Single-residue changes in a nanobody designed against a Roadblock/LAMTOR2 domain protein

The starting design is a 116-residue nanobody (VHH) that sits against helices near both ends of its target, a Roadblock/LAMTOR2 domain-containing protein from a Latescibacteria bacterium. All structures and binding effects described here are predictions, and none has been measured.

Target sequence: MEALEKALDILRNEAEAEGSMIVGRDGLTLSQVGAIGDVESIGALASNSLRSPQSLGEQLGNGGLVQVLMQFERGVVVVEPLTEDYVLVMVAGEDANIGMMRYALRKHKVDLIEALT

Starting design: EVQLVESGGGQVETGGSLRLSCQASGSIDRIIFTAWFRQRPGKEREFVATISNRGGTETYGSSVKGRFTISRDNAKSTVYLQMNSLKPEDTAVYYCYAAMKGSESWGQGTQVTVSS

Predicted structure:
């Protein structure tokens, strides 16, 4: 747990994100760092957010879902499958640097997956 | 179990350089990443730099980026922190850290003092 939290916090800081969490496909939170708000609600919503994008990718013949990025008026949320059982959620505010968030995710994903499996 | 031993700390003037070493022993094949943290006087322990075991990717804290370099010598089971352009604000106890699945290890720490 502590190593997973450190890996998650290193990712959050490089991405300049406000918060990051790892949540199970069942919606239950495994690990969290930073400022996220209502962790249980956000984890469940983020986990559920993967269904429609996956169906869209299947309809188009594009293969498995890699990442969902949602840009809102005052923030950004990235949801990325890590393993069959776990999903990464990263939240950022109005000053989000989407390129940096995606770069940091790509850079740290292997270490996070290794810590989970 | 992984054991970590730091060395290379000492006193240096502003603008100088030091290289810290962290030698790992034990179940080192289980390490996911190795990192340096530091604790400045009166502050909490903070992240400095990390290097991934498999990918070799490096990440730096904002206050040291461009001045510090983390590297690894697999033959010696040693991770290094090259610290250049040192400032008085870099004065701290530097700790080596290793992350494994479900566990972690810390070294004993090595003092770095940067004088004006």
């Amino acid at each position: 747990m502590e190593a997973l939290e450190k890996a998650l916090d290193i990712l959050r800081n490089e991405a300049e994100a406000e918060g990051s969490m790892i949540v199970g496909r069942d919606g239950l939170t495994l690990s969290q760092v930073g400022a996220i708000g209502d962790v249980e609600s956000i984890g469940a919503l983020a986990s559920n957010s993967l269904r429609s994008p996956q169906s869209l990718g299947e309809q188009l013949g594009n293969g498995g879902l890699v990442q969902v990025l949602m840009q809102f008026e005052r923030g950004v949320v990235v949801v990325e499958p890590l393993t069959e059982d776990y999903v990464l959620v990263m939240v950022a505010g109005e000053d989000a640097n989407i390129g940096m968030m995606r770069y940091a995710l790509r850079k740290h994903k292997v270490d996070l997956i290794e810590a989970l499996t | 179990e992984v054991q970590l031993v730091e060395s290379g700390g000492g006193q240096v003037e502003t603008g100088g350089s030091l290289r810290l070493s962290c030698q790992a022993s034990g179940s080192i094949d289980r390490i996911i990443f190795t990192a340096w943290f530091r604790q400045r006087p009166g502050k909490e322990r903070e992240f400095v730099a990390t290097i991934s075991n498999r990918g070799g990717t490096e990440t730096y804290g904002s206050s040291v980026k461009g001045r510090f370099t983390i590297s690894r010598d697999n033959a010696k089971s040693t991770v290094y922190l090259q610290m250049n352009s040192l400032k008085p604000e870099d004065t701290a106890v530097y700790y080596c850290y290793a992350a494994m699945k479900g566990s972690e290890s810390w070294g004993q720490g090595t003092q770095v003092t940067v004088s004006s």

Numbering runs sequentially along each chain and follows no antibody scheme. On the target's N-terminal helix, binder Phe33 covers Ala7 and Ile10, and binder Phe47 and Thr50 also meet Ile10. Target Lys6 lies against the binder's Phe37, Tyr97 and Trp106 and forms a salt bridge with its Glu104. The target's C-terminal helix is met by Ile32 of CDR1 and by much of CDR2, while Lys101 of CDR3 reaches the end of the target chain. Each candidate makes one change to the binder and is compared with the incumbent, the best design so far.

The first candidate carries R54A and outperforms the starting design in silico. In CDR2, Arg54 lies against target Glu114 and forms a salt bridge with it, whereas alanine only grazes Val110 and Glu114. The contacts do not explain the gain, though an exposed salt bridge may fail to repay the cost of ordering and desolvating a long side chain. R54A is carried forward.

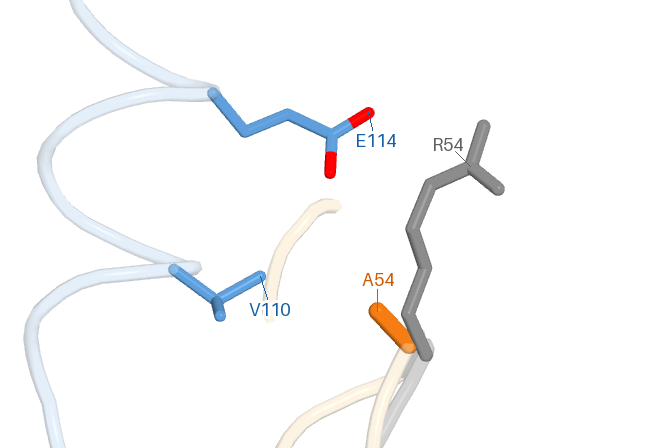
R54A beside target Val110 and Glu114, with the old side chain in gray, the new one in orange and target residues in blue. Only one of the repeated predictions is pictured each time, with dashes for its possible hydrogen bonds; the description keeps to bonds found in a majority of the models.

With E58I, also in CDR2, computed binding goes down. Either residue hydrogen-bonds to target Lys107 through its backbone, but the neighboring binder Thr59 loses its close fit against target His108. The branched, nonpolar isoleucine may therefore act indirectly, by shifting its neighbor. Glu58 stays.

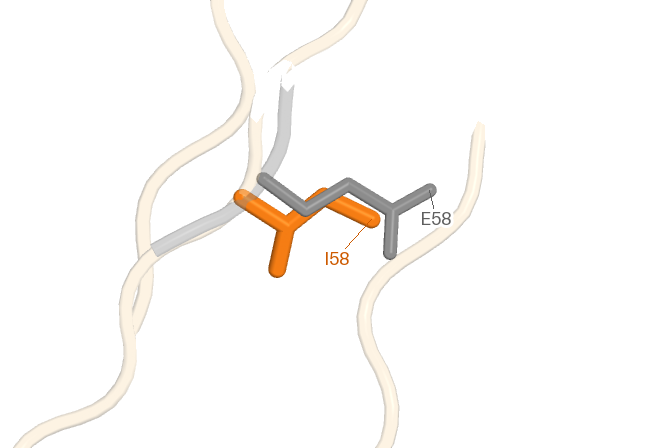
E58I, with no target residue near enough to be drawn.

The CDR3 change K101N is predicted to be harmful. Lys101 rests against target Thr117 and hydrogen-bonds to its backbone. The shorter asparagine instead bonds to the backbone of target Glu114 and leans on Ala115. This exchange seems to suit the amide poorly, although the contacts do not show why, and the lysine is retained.

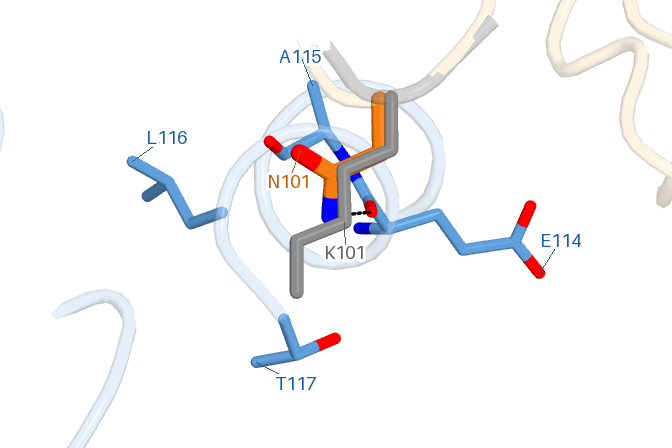
K101N with target Glu114, Ala115, Leu116 and Thr117.

A candidate bearing Y97D in CDR3 underperforms the incumbent in silico. Tyr97 lies along target Lys6, and aspartate replaces that contact with a salt bridge. Meanwhile binder Phe37 parts from Lys6, Phe47 parts from target Ile10, and Ile32 trades target Asp111 for Ala3. The new charge pair apparently cannot make up for the disturbed aromatic surface, and the change is dropped.

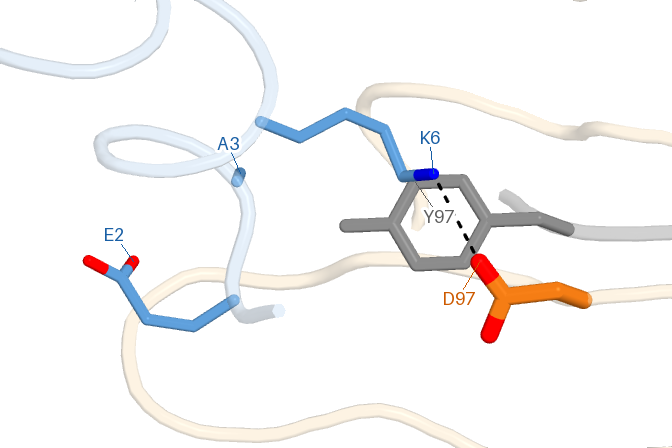
Y97D with target Glu2, Ala3 and Lys6.

Computed binding goes up with T57S in CDR2. Threonine and serine both sit against target Lys107, so the contacts alone give no reason for the difference. Serine keeps the hydroxyl and sheds a methyl group, which may let it settle more easily beside the lysine. The incumbent now holds R54A and T57S.

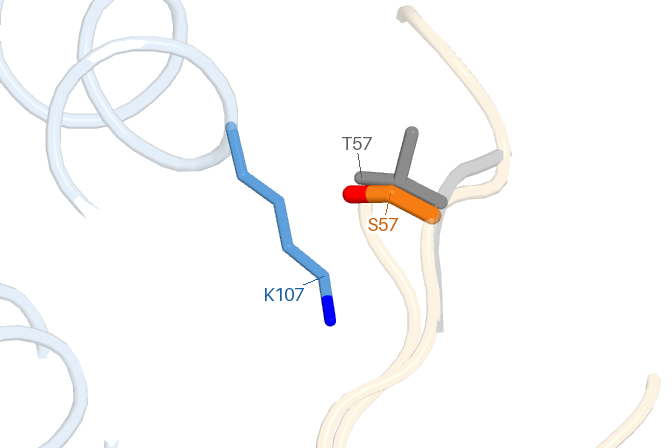
T57S next to target Lys107.

K101S is predicted to be harmless, leaving computed binding about level. Serine gives up the lysine's contacts with target Thr117, but touches Ala115 and hydrogen-bonds to its backbone. Neither a positive charge nor the reach to Thr117 thus seems essential, and their loss cannot alone explain the asparagine result. With no gain, the incumbent keeps Lys101.

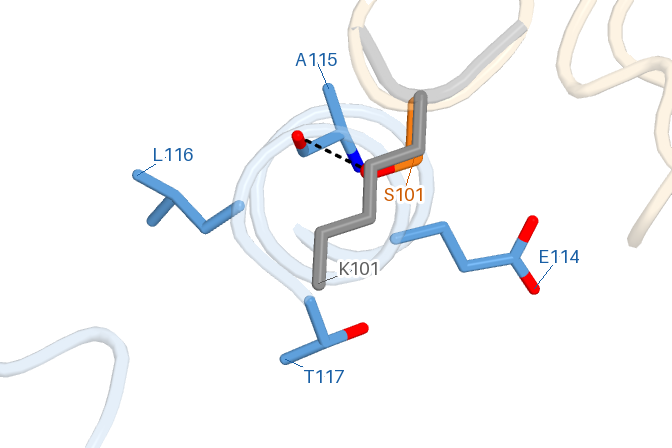
K101S alongside target residues Glu114 through Thr117.

When S52K is made in CDR2, computed binding goes down sharply. Ser52 hydrogen-bonds to target Asp111, and although lysine could in principle pair with that carboxylate, the candidate cannot be placed reliably on the target. Its new contacts are therefore unknown. A plausible reading is that the site has room for a short hydroxyl side chain but not a long charged one. Ser52 remains.

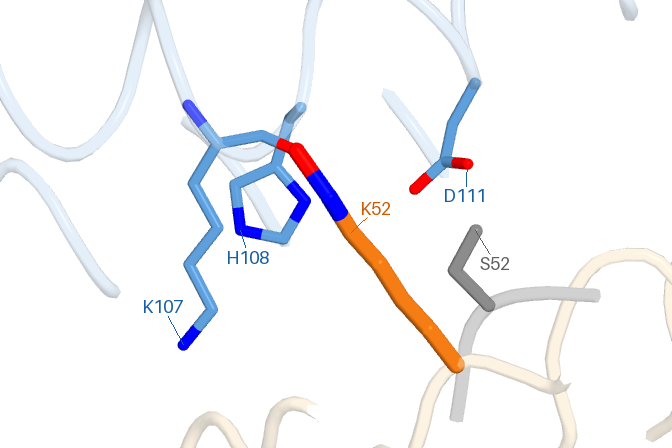
S52K with target Lys107, His108 and Asp111.

The E104G candidate, altered in CDR3, underperforms in silico. Glu104 forms a salt bridge with target Lys6, while glycine makes no lasting contact. Binder Tyr97 and Trp106 pick up interactions with target Glu2, and Tyr97 bonds to the backbone of Ala3, but these seem not to compensate. Glycine may also loosen the loop. The glutamate is kept.

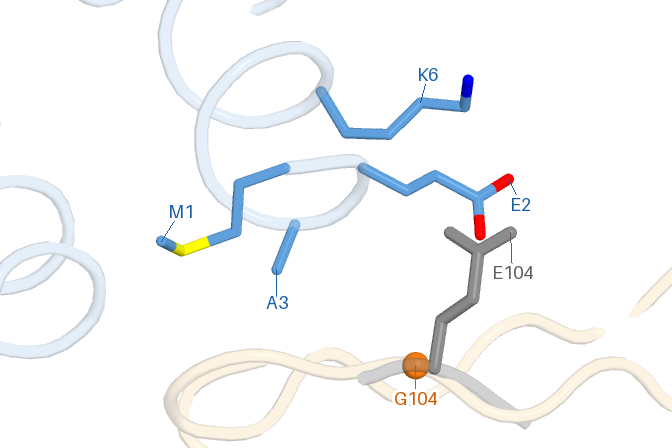
E104G with target Met1, Glu2, Ala3 and Lys6.

S57V is predicted to be very harmful. Valine meets target Lys107, as serine and threonine do, so any explanation must be inferred from chemistry. It has nearly the shape of threonine, with a methyl in place of the hydroxyl. The order of serine, then threonine, then valine suggests that this CDR2 position favors a hydroxyl and little bulk beside the charged lysine. Ser57 stays.

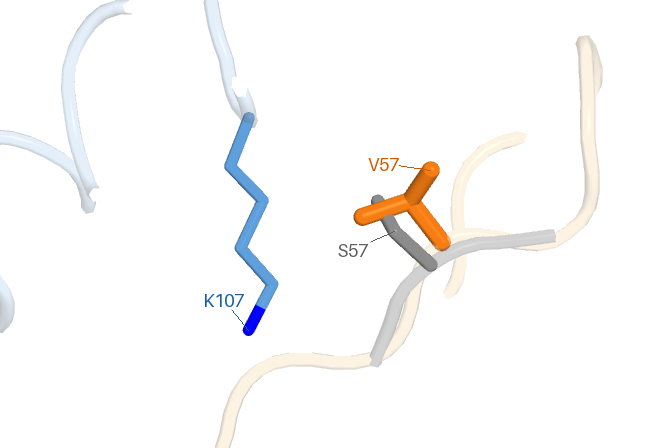
S57V next to target Lys107.

With T59N in CDR2, the candidate underperforms in silico by a wide margin. Thr59 spans both target helices, touching Ile10, Glu14 and His108 and hydrogen-bonding to Lys107 and His108. The asparagine variant yields no dependable binding arrangement. Although an amide can form hydrogen bonds, it probably cannot reproduce threonine's compact pairing of methyl and hydroxyl at this partly nonpolar junction. The change is discarded.

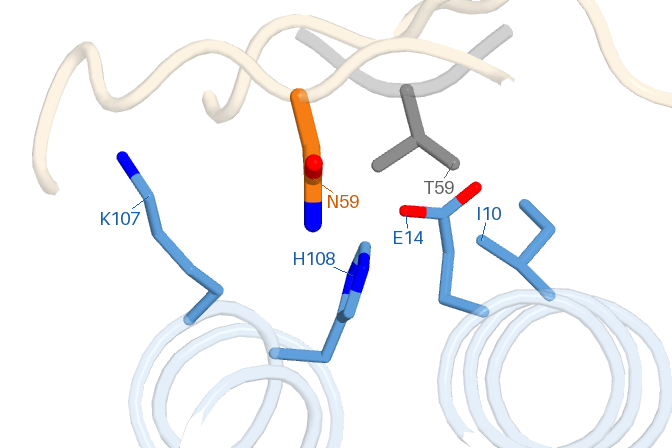
T59N among target Ile10, Glu14, Lys107 and His108.

The CDR1 change F33N sends computed binding far down. Phe33 covers target Ala7 and Ile10, a hydrophobic patch well suited to an aromatic ring. With asparagine, the binder's position on the target becomes uncertain, presumably because a small polar side chain cannot bury that patch. Phe33 is retained.

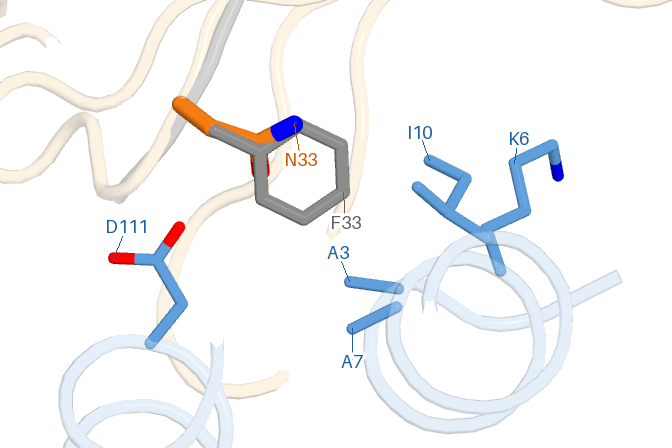
F33N laid onto the earlier design's pose, with target Ala3, Lys6, Ala7, Ile10 and Asp111.

Y97F, which removes the tyrosine hydroxyl, is predicted to be harmful. The ring still lies against target Lys6 and now also meets Glu2. However, binder Glu104 loses its salt bridge to Lys6 and, while gaining a bond to the backbone of target Ala3, sits close to the like-charged Glu2. The hydroxyl may help organize this polar cluster. The incumbent is unchanged.

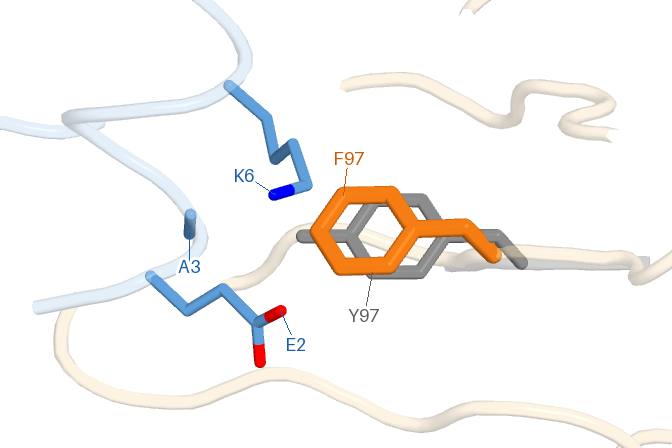
Y97F with target Glu2, Ala3 and Lys6.

G55T in CDR2 is predicted to be helpful. Gly55 has no persistent contact with the target, and threonine just brushes target Val110. So light a touch hardly explains the gain, which might reflect a little added nonpolar burial or a less flexible loop. G55T joins R54A and T57S in the incumbent.

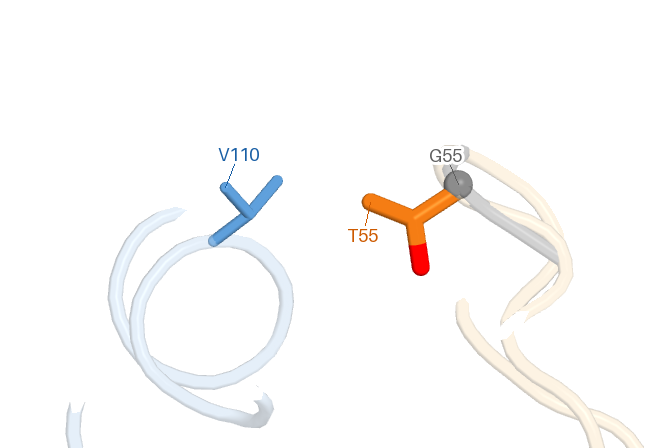
G55T next to target Val110.

Computed binding goes down steeply with Y97N. Asparagine loses the tyrosine's contact with target Lys6 and finds no stable partner. As with aspartate, binder Phe37 leaves Lys6, Phe47 leaves target Ile10, and Ile32 moves from target Asp111 to Ala3. Here there is no salt bridge in return, which may be why the loss is larger. Tyr97 stays.

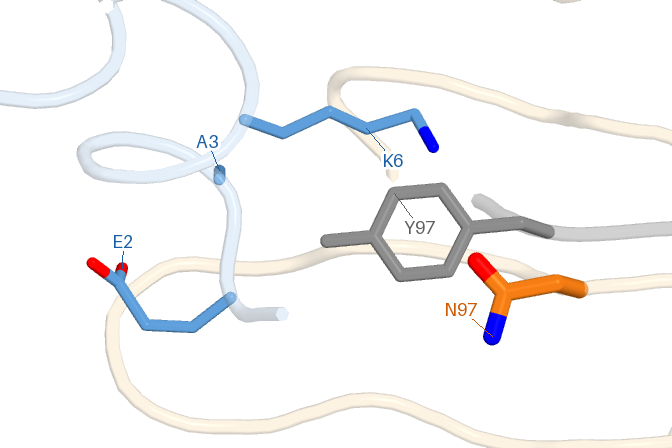
Y97N with target Glu2, Ala3 and Lys6.

The S103N candidate performs about as well as the incumbent in silico. Both serine and asparagine make only glancing contact with target Ala3, suggesting that this CDR3 position lies at the rim, where either small polar residue fits. The change is not adopted.

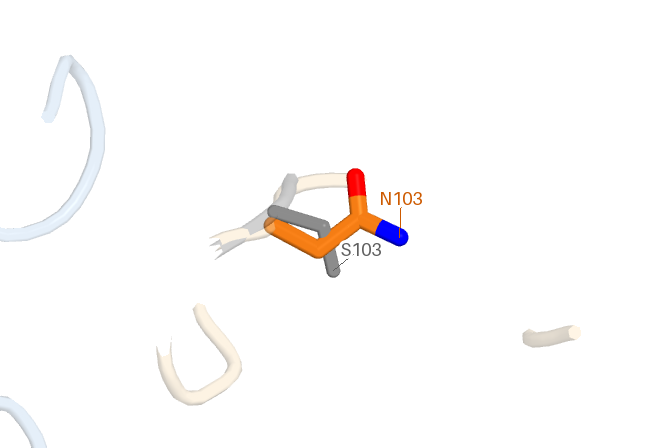
S103N, with no target residue within drawing range.

A candidate with Y97H greatly underperforms in silico. Histidine gives up the contact with target Lys6 and only skims Met1. Binder Phe33 gains contacts with target Ala3 and Lys6, but binder Ile32, Phe37 and Phe47 again lose Asp111, Lys6 and Ile10, respectively. A smaller, more polar ring seems unable to stand in for tyrosine, and the incumbent stands.

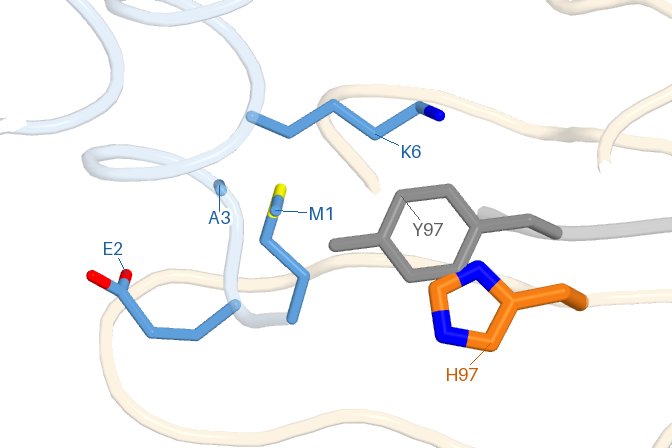
Y97H with target Met1, Glu2, Ala3 and Lys6.

The best design overall combines R54A, G55T and T57S, all in CDR2. It far outperforms the starting design in silico, and its interface is predicted with confidence.

Final design: EVQLVESGGGQVETGGSLRLSCQASGSIDRIIFTAWFRQRPGKEREFVATISNATGSETYGSSVKGRFTISRDNAKSTVYLQMNSLKPEDTAVYYCYAAMKGSESWGQGTQVTVSS

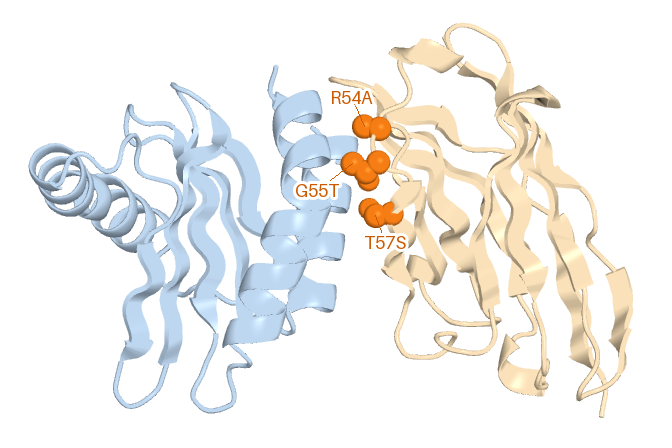
The whole final complex, with the target in pale blue, the binder in pale orange and the side chains that differ from the start as orange spheres.

For this target, the predictions favor a binder that lays aromatic side chains on the N-terminal helix and small hydroxyl-bearing ones on the C-terminal helix. On the first, they favor Phe33 over target Ala7 and Ile10, Tyr97 along target Lys6, and an acidic Glu104 paired with that lysine. Tyrosine is preferred to every replacement tried at position 97, even phenylalanine. Binder Ile32, Phe37, Phe47, Thr50 and Trp106 also line the interface, but no candidate tests them directly. On the second helix, the favored residues are Ser52 at target Asp111, Ser57 at target Lys107, and Thr59 where the helices meet.

The room for predicted improvement appears at the edge of CDR2, with alanine at 54, threonine at 55 and serine at 57, while serine at 101 and asparagine at 103 are merely tolerated. The predictions argue against small polar replacements for Phe33 or Tyr97, a long charged residue at 52, branched nonpolar residues at 57 or 58, asparagine at 59 or 101, and glycine at 104. They also give no reason to pursue salt bridges for their own sake, since computed binding rises when the one at 54 is removed and falls when one is gained at the expense of Tyr97.